The target is a UPF0033 domain-containing protein from Sulfolobales: MQVLDLTTEECPIPFMKSFATLIKMKNGEQLEVITSDPKCYDMLLEGAKTLQQKVLDSYKKEGKYYVIFERVENRAEKIESTC

The starting binder is a nanobody, numbered sequentially rather than by an antibody scheme: QVQLVESGGGLVQAGGSLRLSCAVSGRTSSLIAIGWFRQAPGKEREFVAGIFEFTGYEYVADSAKGRFTISRDNAKNSVYLQMDSLKPEDTALYYCAALTVFGLEYYESEGGYDYWGQGTQVTVSS

Predicted starting complex, target first:
Amino acid sequence: MQVLDLTTEECPIPFMKSFATLIKMKNGEQLEVITSDPKCYDMLLEGAKTLQQKVLDSYKKEGKYYVIFERVENRAEKIESTC
Amino acid sequence: QVQLVESGGGLVQAGGSLRLSCAVSGRTSSLIAIGWFRQAPGKEREFVAGIFEFTGYEYVADSAKGRFTISRDNAKNSVYLQMDSLKPEDTALYYCAALTVFGLEYYESEGGYDYWGQGTQVTVSS
């Protein structure tokens, strides 16, 4: 499982880095993201819904926010060459 | 295929206001954000403002903060750039552009945006 500790980053950086990393991962690989900003936590959860990625767990602990993603390769993400 | 059409440009006196519109069609599931860029004669294209499609989170360049506001109208599939307190320095060709998840790391750079409109001219007279 890959871990991104983004607790020192301001919005929207945690959102940007998290999904840029996640889309490069193989199907079924897991990514843990840690942020200190509740707005970024909300963005992470909404982003997963929009991009159809799986959230295995999400929680607050000791002033930090944790989101565990599982990469789901979506057929619509592939660029199909048509002539 | 994503298509972008800008409108609302024109001639306005310094201190005036304009609202630019970007009509977006052909949306895909990978489309993340719509951004506005501008290019003055002899200068490089620069980021002005953007809005994330699914969260509504707005991001604005320092040069535009306090003067420009970005918004969207989901019913009309449109994104708007409200420009207030316009200055002659704001004279430029304004483009809207679409960011996909694959360009996400470059959300404030033209290199991150894969789809572009034709541009609408804004001219601010002193």

The target site is mostly helical, with hydrophobic residues such as Phe15, Met16 and Met43, charged ones such as Lys24 and Glu46, and a loop carrying Cys11 and Pro12. All structures and outcomes here are computed, not measured. Each mutant is compared with its parent, the best design so far.

If we make S30I/T55I, in the binding loops CDR1 and CDR2, would you predict a stronger or weaker binder?

Result: Much stronger, by prediction. The starting nanobody has no reliable pose, but now its Ile30 rests against target Thr50 and Ala76, and its Ile55 against target Phe15, Met43 and Glu46. Trading small hydroxyl side chains for larger hydrocarbons plausibly supplies surface to bury, though we cannot divide the credit. This mutant becomes the parent.

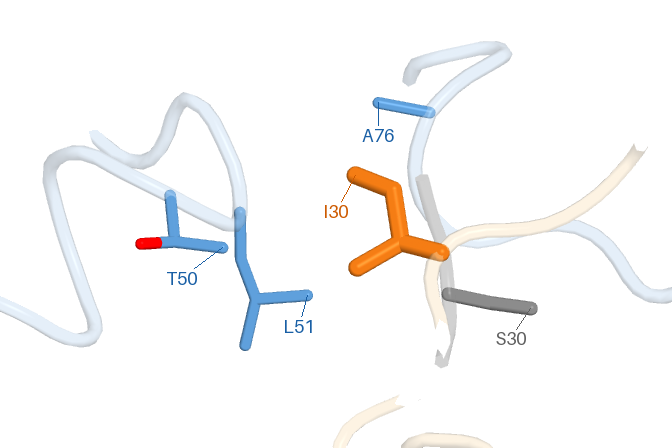
S30I near target Thr50, Leu51 and Ala76, with the old side chain gray, the new one orange and target residues blue. Each close-up shows one of several predicted models, with close polar atoms joined by dashes; the text goes by what most predictions agree on, which may be fewer bonds.

Is L104P, in CDR3, predicted to bind more strongly?

Result: No, it is predicted to be weaker. Binder Leu104 covers target Phe15, Met16 and Phe19, whereas proline only grazes target Lys24 in a shifted pose. Proline has less reach and constrains the backbone, and either could pull the loop off this hydrophobic patch.

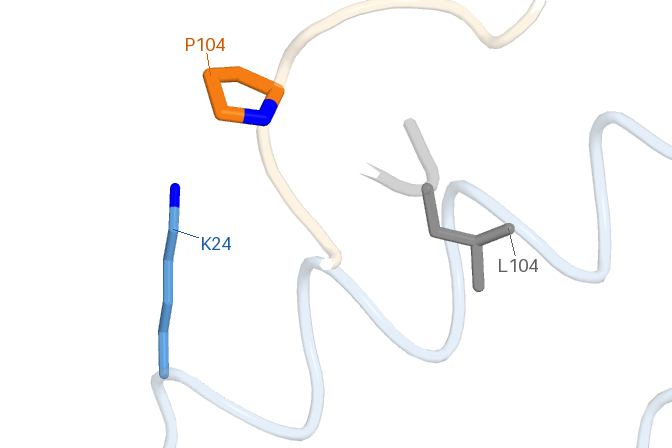
L104P near target Lys24, with the parent overlaid on the new pose.

Is F54V/E105T, in CDR2 and CDR3, a gain, a loss or neutral for predicted binding?

Result: A large loss. Binder Val54 still meets target Thr50, as phenylalanine does. Binder Glu105, however, lies against target Ala20 and forms a salt bridge with Lys24, while the short, neutral threonine merely brushes target Met16 and Ala20. The missing charge pair is a likely cost, but the smaller side chain at 54 may share the blame.

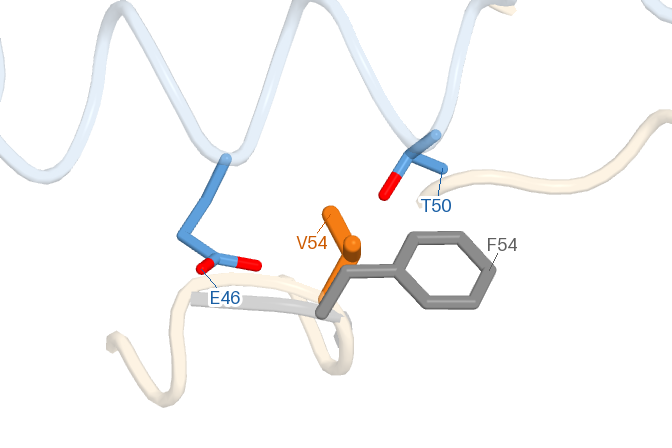
F54V beside target Glu46 and Thr50.

Should L104I, in CDR3, be avoided?

Result: No, it boosts predicted binding. Isoleucine keeps target Phe15 and Met16 and exchanges Phe19 for Ala20. Elsewhere, binder Phe52 trades target Pro12 for Met16, and binder Tyr57 loses a hydrogen bond to target Cys11. With size unchanged, branching nearer the backbone may simply fit better. We carry L104I forward.

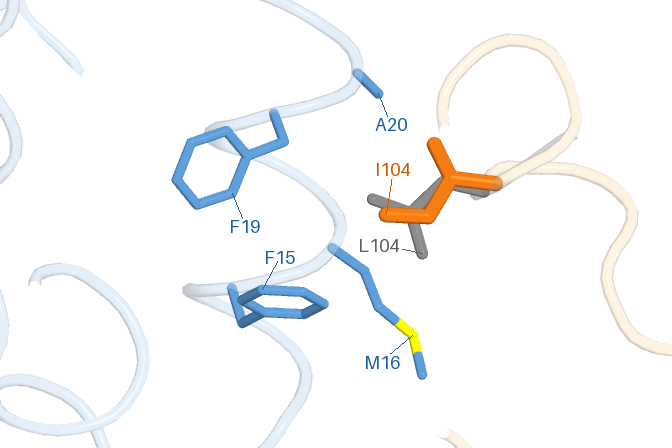
L104I among target Phe15, Met16, Phe19 and Ala20.

With Y57D in CDR2, would you expect stronger or weaker binding?

Result: Far weaker, as modelled. Binder Tyr57 leans on target Pro12 and Met16, while aspartate meets target Met43 instead. A small carboxylate, costly to strip of water, is probably a poor substitute for a ring on this nonpolar surface.

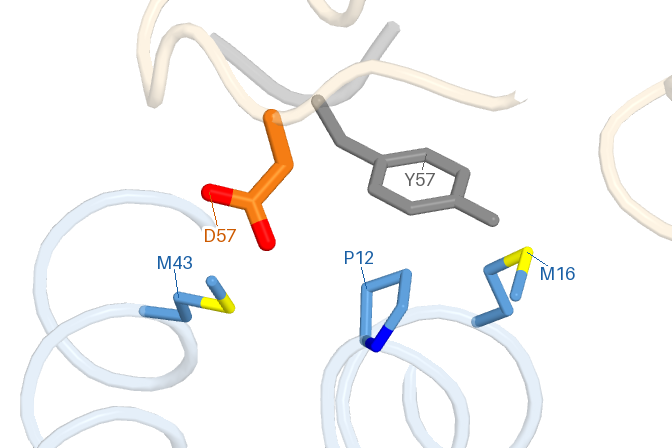
Y57D with target Pro12, Met16 and Met43.

Does F102K, in CDR3, give a stronger predicted binder?

Result: No, a weaker one. Binder Phe102 sits against target Ile23 and Glu77, and lysine leaves both for target Ile79. You might expect it to pair with that glutamate, but no such salt bridge appears. The ring's packing seems more useful than a possible charge match.

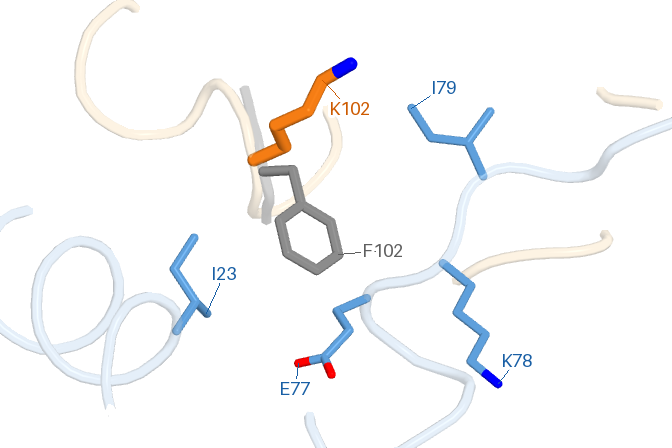
F102K with target Ile23, Glu77, Lys78 and Ile79.

How would you label S29T/G112A, in CDR1 and CDR3: gain, loss or neutral?

Result: A large predicted loss. Binder Ser29 hydrogen-bonds to the backbone of target Lys78, while threonine only skims Lys78 and Ile79. The pose moves, and binder Ile30 leaves target Thr50 and Ala76. Binder position 112 has no lasting contact either way, but replacing glycine could reshape the loop, so either mutation may be responsible.

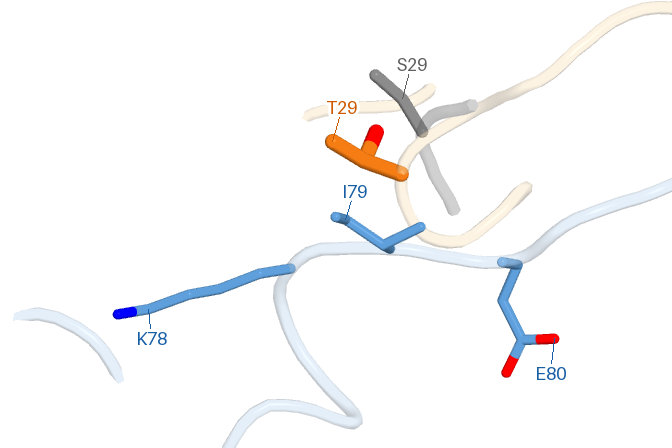
S29T near target Lys78, Ile79 and Glu80, with the parent overlaid on the new pose.

Should we steer clear of Y115P, at the end of CDR3?

Result: Yes, predicted binding drops. Binder Tyr115 hydrogen-bonds to the backbone of target Glu80. Proline has no hydrogen-bond donor and finds no stable partner. Some CDR1 contacts also disappear, suggesting an effect beyond the mutated residue.

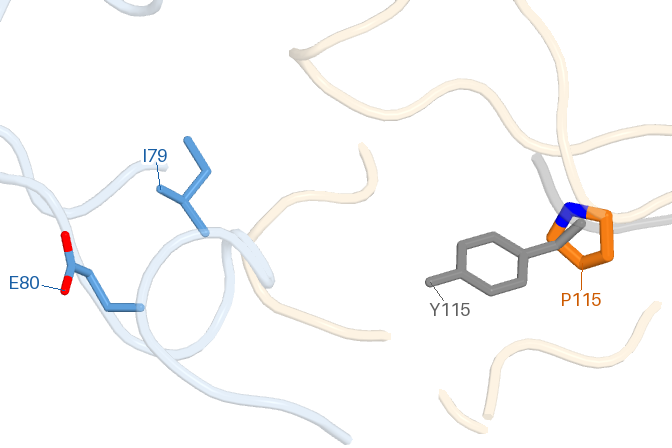
Y115P near target Ile79 and Glu80.

Would you call F54M/Y106D, in CDR2 and CDR3, stronger or weaker?

Result: Weaker, by prediction. Binder Phe54 spans target Phe15, Glu46, Gly47 and Thr50, and methionine retains only Phe15 and Thr50. A flat ring may better cover the space that glycine leaves on a helix. Binder position 106 has no steady contact before or after, though its new charge could act indirectly.

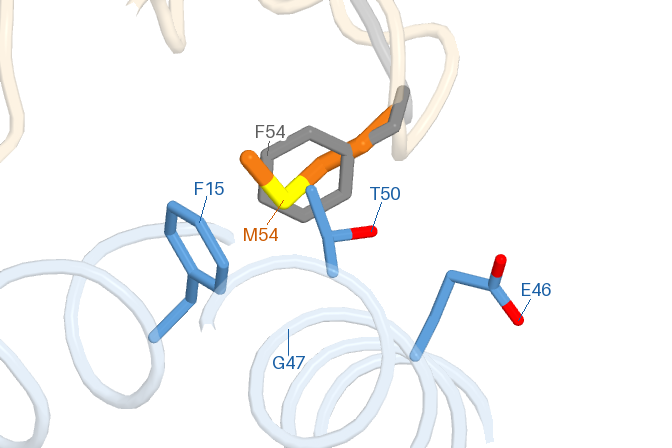
F54M against target Phe15, Glu46, Gly47 and Thr50.

Is Y57I/D114W, in CDR2 and CDR3, expected to be a stronger binder?

Result: No, it is predicted to be much weaker. The parent's Tyr57 touches target Pro12 and Met16, and its Asp114 touches target Ile79. The mutant cannot be placed reliably, so contacts cannot tell us whether removing one ring or adding another does the damage.

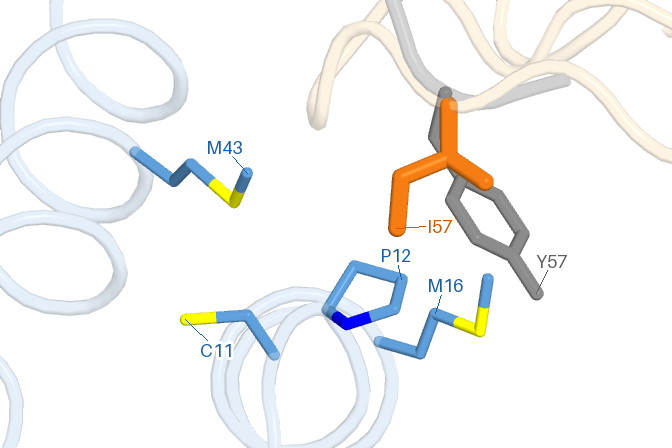
Y57I overlaid on the parent's pose, near target Cys11, Pro12, Met16 and Met43.

Gain, loss or neutral: where does I104V, in CDR3, belong?

Result: A large loss in predicted binding. Binder Ile104 reaches target Phe15, Met16 and Ala20, but valine holds no lasting contact, and the pose changes. Valine keeps the branching and is just a carbon smaller, so reach appears to matter as well as shape.

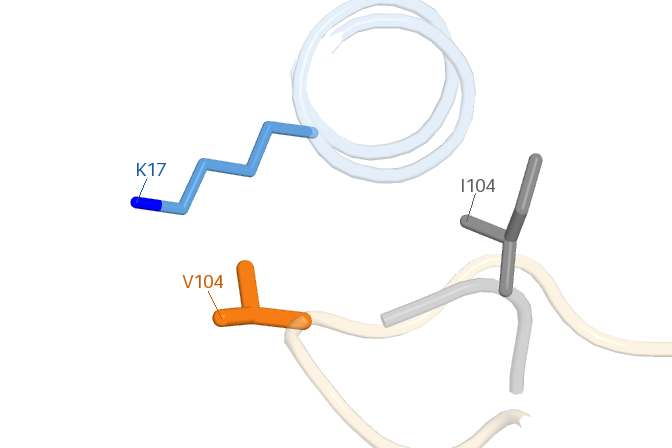
I104V near target Lys17, with the parent overlaid on the new pose.

Is F54M/G112A, in CDR2 and CDR3, a pair to avoid?

Result: Yes, predicted binding falls sharply. In an altered pose, binder Met54 gives up target Glu46 and Gly47 while adding Leu51 and a backbone hydrogen bond to Thr50. Binder Ala112 stays clear of the target, and binder Ile30 loses target Thr50 and Ala76. Both mutations have appeared in other losing pairs, but neither alone, so the cause stays open.

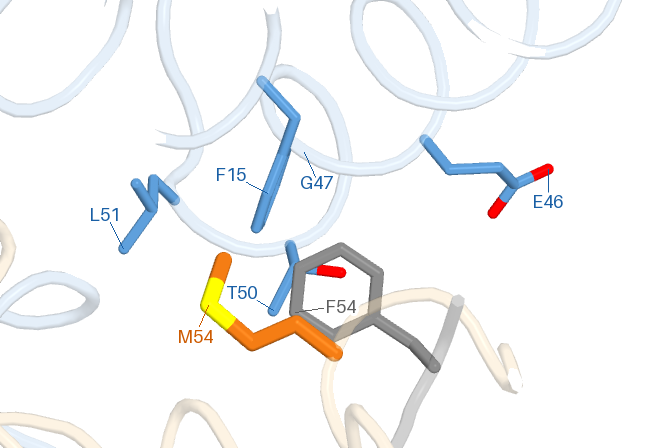
F54M with target Phe15, Glu46, Gly47, Thr50 and Leu51.

If I30S restores the original CDR1 residue, do you predict stronger or weaker binding?

Result: Weaker, as computed. Binder Ile30 nestles against target Thr50, Leu51 and Ala76, with a backbone-to-backbone hydrogen bond to Ala76. Serine scarcely reaches target Leu51. This reversal isolates a contribution from isoleucine, whose bulk may also hold the backbone in place for that bond.

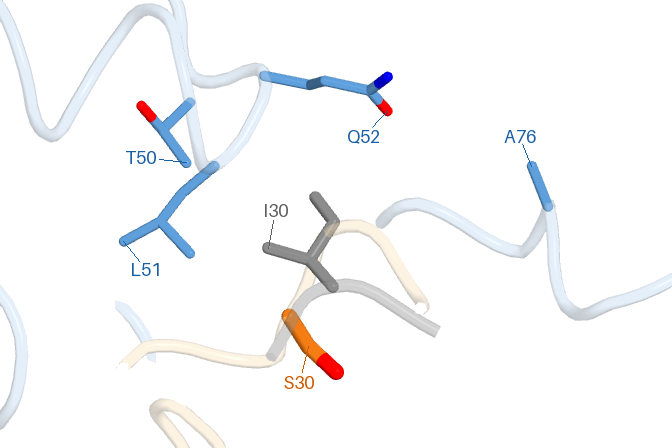
I30S near target Thr50, Leu51, Gln52 and Ala76.

Does Y107H, in CDR3, strengthen predicted binding?

Result: No, it weakens it greatly. Binder Tyr107 lies against target Met16, and with histidine no dependable pose emerges. The smaller, more polar ring may suit methionine less well, though there are no new contacts to check that against.

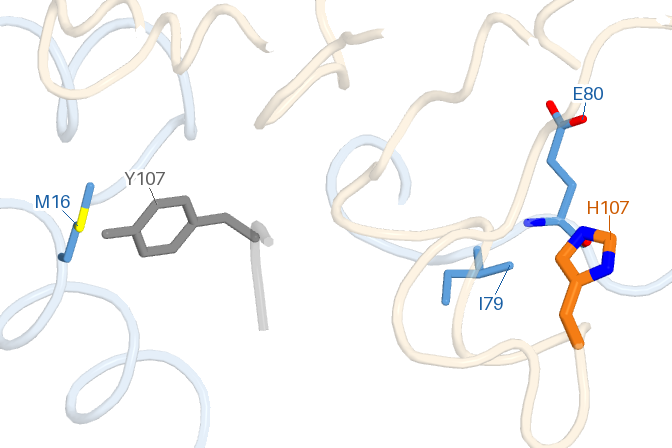
Y107H overlaid on the parent's pose, near target Met16, Ile79 and Glu80.

Is Y57I alone, in CDR2, a gain, a loss or neutral?

Result: A large predicted loss. Like aspartate, isoleucine meets target Met43 instead of Pro12 and Met16. Hydrophobicity alone is apparently not enough here, which points to tyrosine's length and shape. We also learn that Y57I is harmful without D114W.

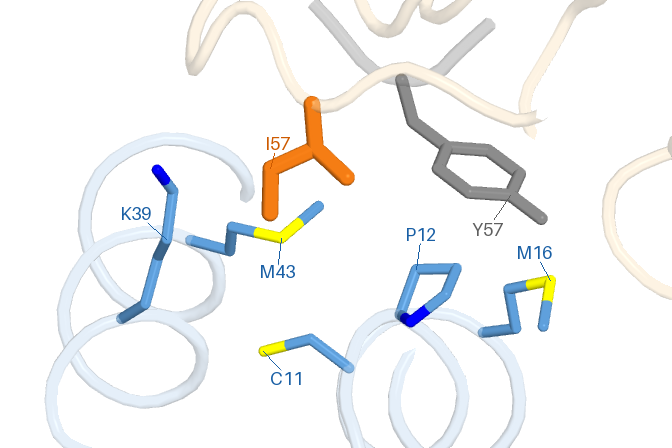
Y57I with target Cys11, Pro12, Met16, Lys39 and Met43.

Should we avoid D114N, in CDR3?

Result: No, predicted binding improves. Binder Asp114 touches target Ile79, whereas asparagine has no steady partner. The pose shifts: binder Tyr57 gains packing and a hydrogen bond at target Cys11, and binder Phe52 regains target Pro12. Removing a negative charge may permit this arrangement, but the local contacts do not explain the gain.

Notice that binder Ser29 loses its bond to target Lys78, and binder Ile30 leaves target Thr50 and Leu51. Several losing mutants shed these same contacts, so that loss is a poor guide to the outcome. D114N joins the parent.

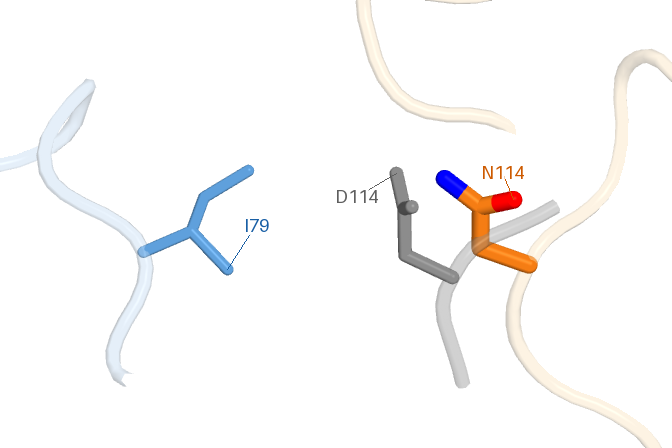
D114N near target Ile79.

Would F54L/E105D, in CDR2 and CDR3, make the predicted binding stronger or weaker?

Result: Much weaker. Binder Asp105 keeps glutamate's charge but loses both target Ala20 and the salt bridge to Lys24, perhaps because it is shorter. Binder Leu54 trades target Glu46 and Gly47 for Leu51 and a backbone hydrogen bond to Thr50. Together these conservative-looking mutations move the pose, and we cannot separate their effects.

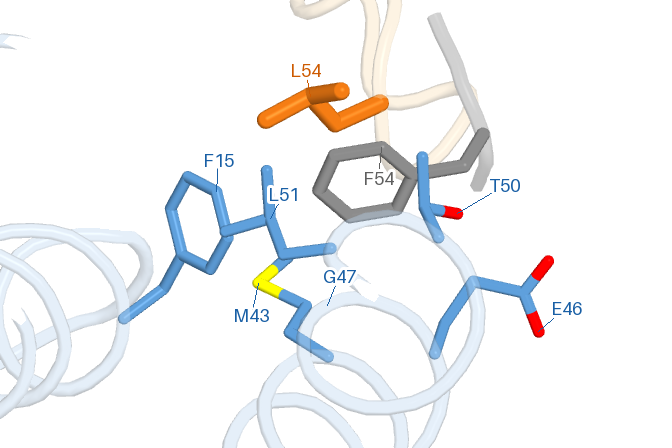
F54L among target Phe15, Met43, Glu46, Gly47, Thr50 and Leu51.

Is Y57F, in CDR2, modelled as a stronger binder?

Result: No, as a weaker one. Binder Tyr57 now hydrogen-bonds to the backbone of target Cys11 and fits against Cys11, Pro12, Lys39 and Met43. Phenylalanine keeps only target Pro12. Since the hydroxyl is the sole difference, it probably helps seat the ring.

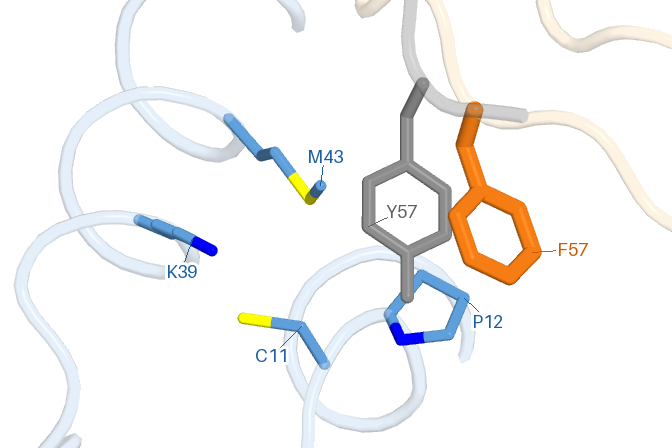
Y57F with target Cys11, Pro12, Lys39 and Met43.

Would you label F52W, in CDR2, a gain, a loss or neutral?

Result: A predicted loss. Binder Phe52 contacts target Pro12 and Phe15, while tryptophan contacts Phe15 and Met16. Binder Tyr107 also loses target Pro12, so the larger ring may disturb the aromatic cluster around that proline.

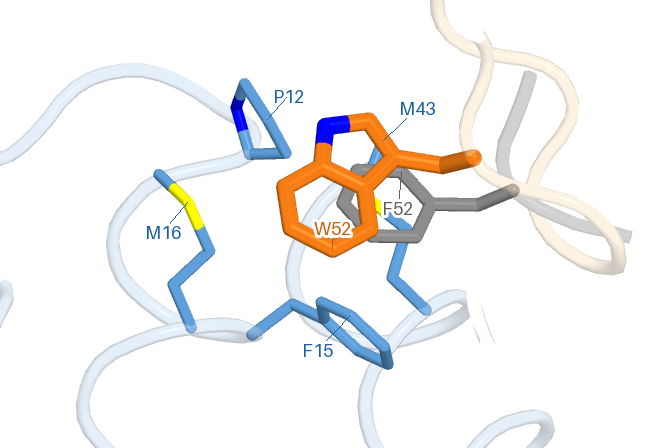
F52W with target Pro12, Phe15, Met16 and Met43.

The best design overall carries S30I/T55I/L104I/D114N. It has a confidently modelled interface and is predicted to bind far better than the start.

Its sequence is: QVQLVESGGGLVQAGGSLRLSCAVSGRTSILIAIGWFRQAPGKEREFVAGIFEFIGYEYVADSAKGRFTISRDNAKNSVYLQMDSLKPEDTALYYCAALTVFGIEYYESEGGYNYWGQGTQVTVSS

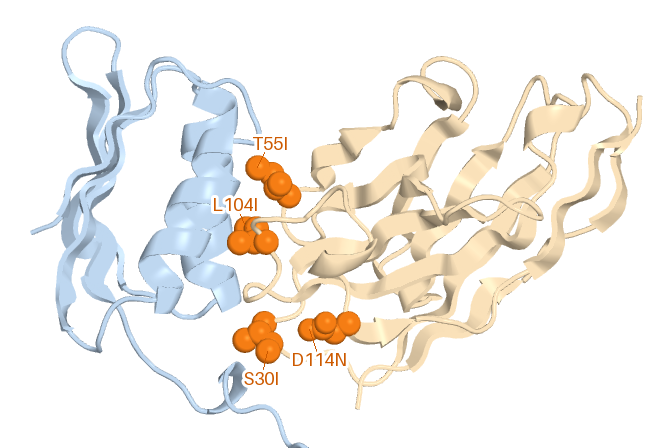
The whole final complex, with the target pale blue, the binder pale orange and the side chains that differ from the start as orange spheres.

So what does this target want? The predictions favor closely fitted hydrophobic side chains, supported by specific polar contacts. In CDR3, they favor isoleucine at 104, over target Phe15, Met16, Phe19 and Ala20. Around it, binder Phe102 meets target Ile23 and Glu77, and binder Tyr107 meets target Pro12 and Met16. Binder Glu105 supplies the salt bridge to target Lys24.

In CDR2, they favor phenylalanine at 52 and tyrosine at 57 around target Pro12, with the tyrosine bonding to the backbone of target Cys11. Binder Phe54 covers the target helix at Gly47, and binder Ile55 meets target Asp42 and Met43. In CDR1, isoleucine is preferred to serine at 30, beside target Ala76 and Glu77. The evidence for binder positions 54, 55 and 105 is less firm, because they change only in pairs.

The predictions also prefer asparagine to aspartate at binder position 114, although it makes no steady contact. They argue against proline at 104 or 115, valine at 104, lysine at 102, histidine at 107, tryptophan at 52, and every replacement tried for Tyr57. On this surface, a chemically similar side chain is often a poor substitute when its length or shape differs.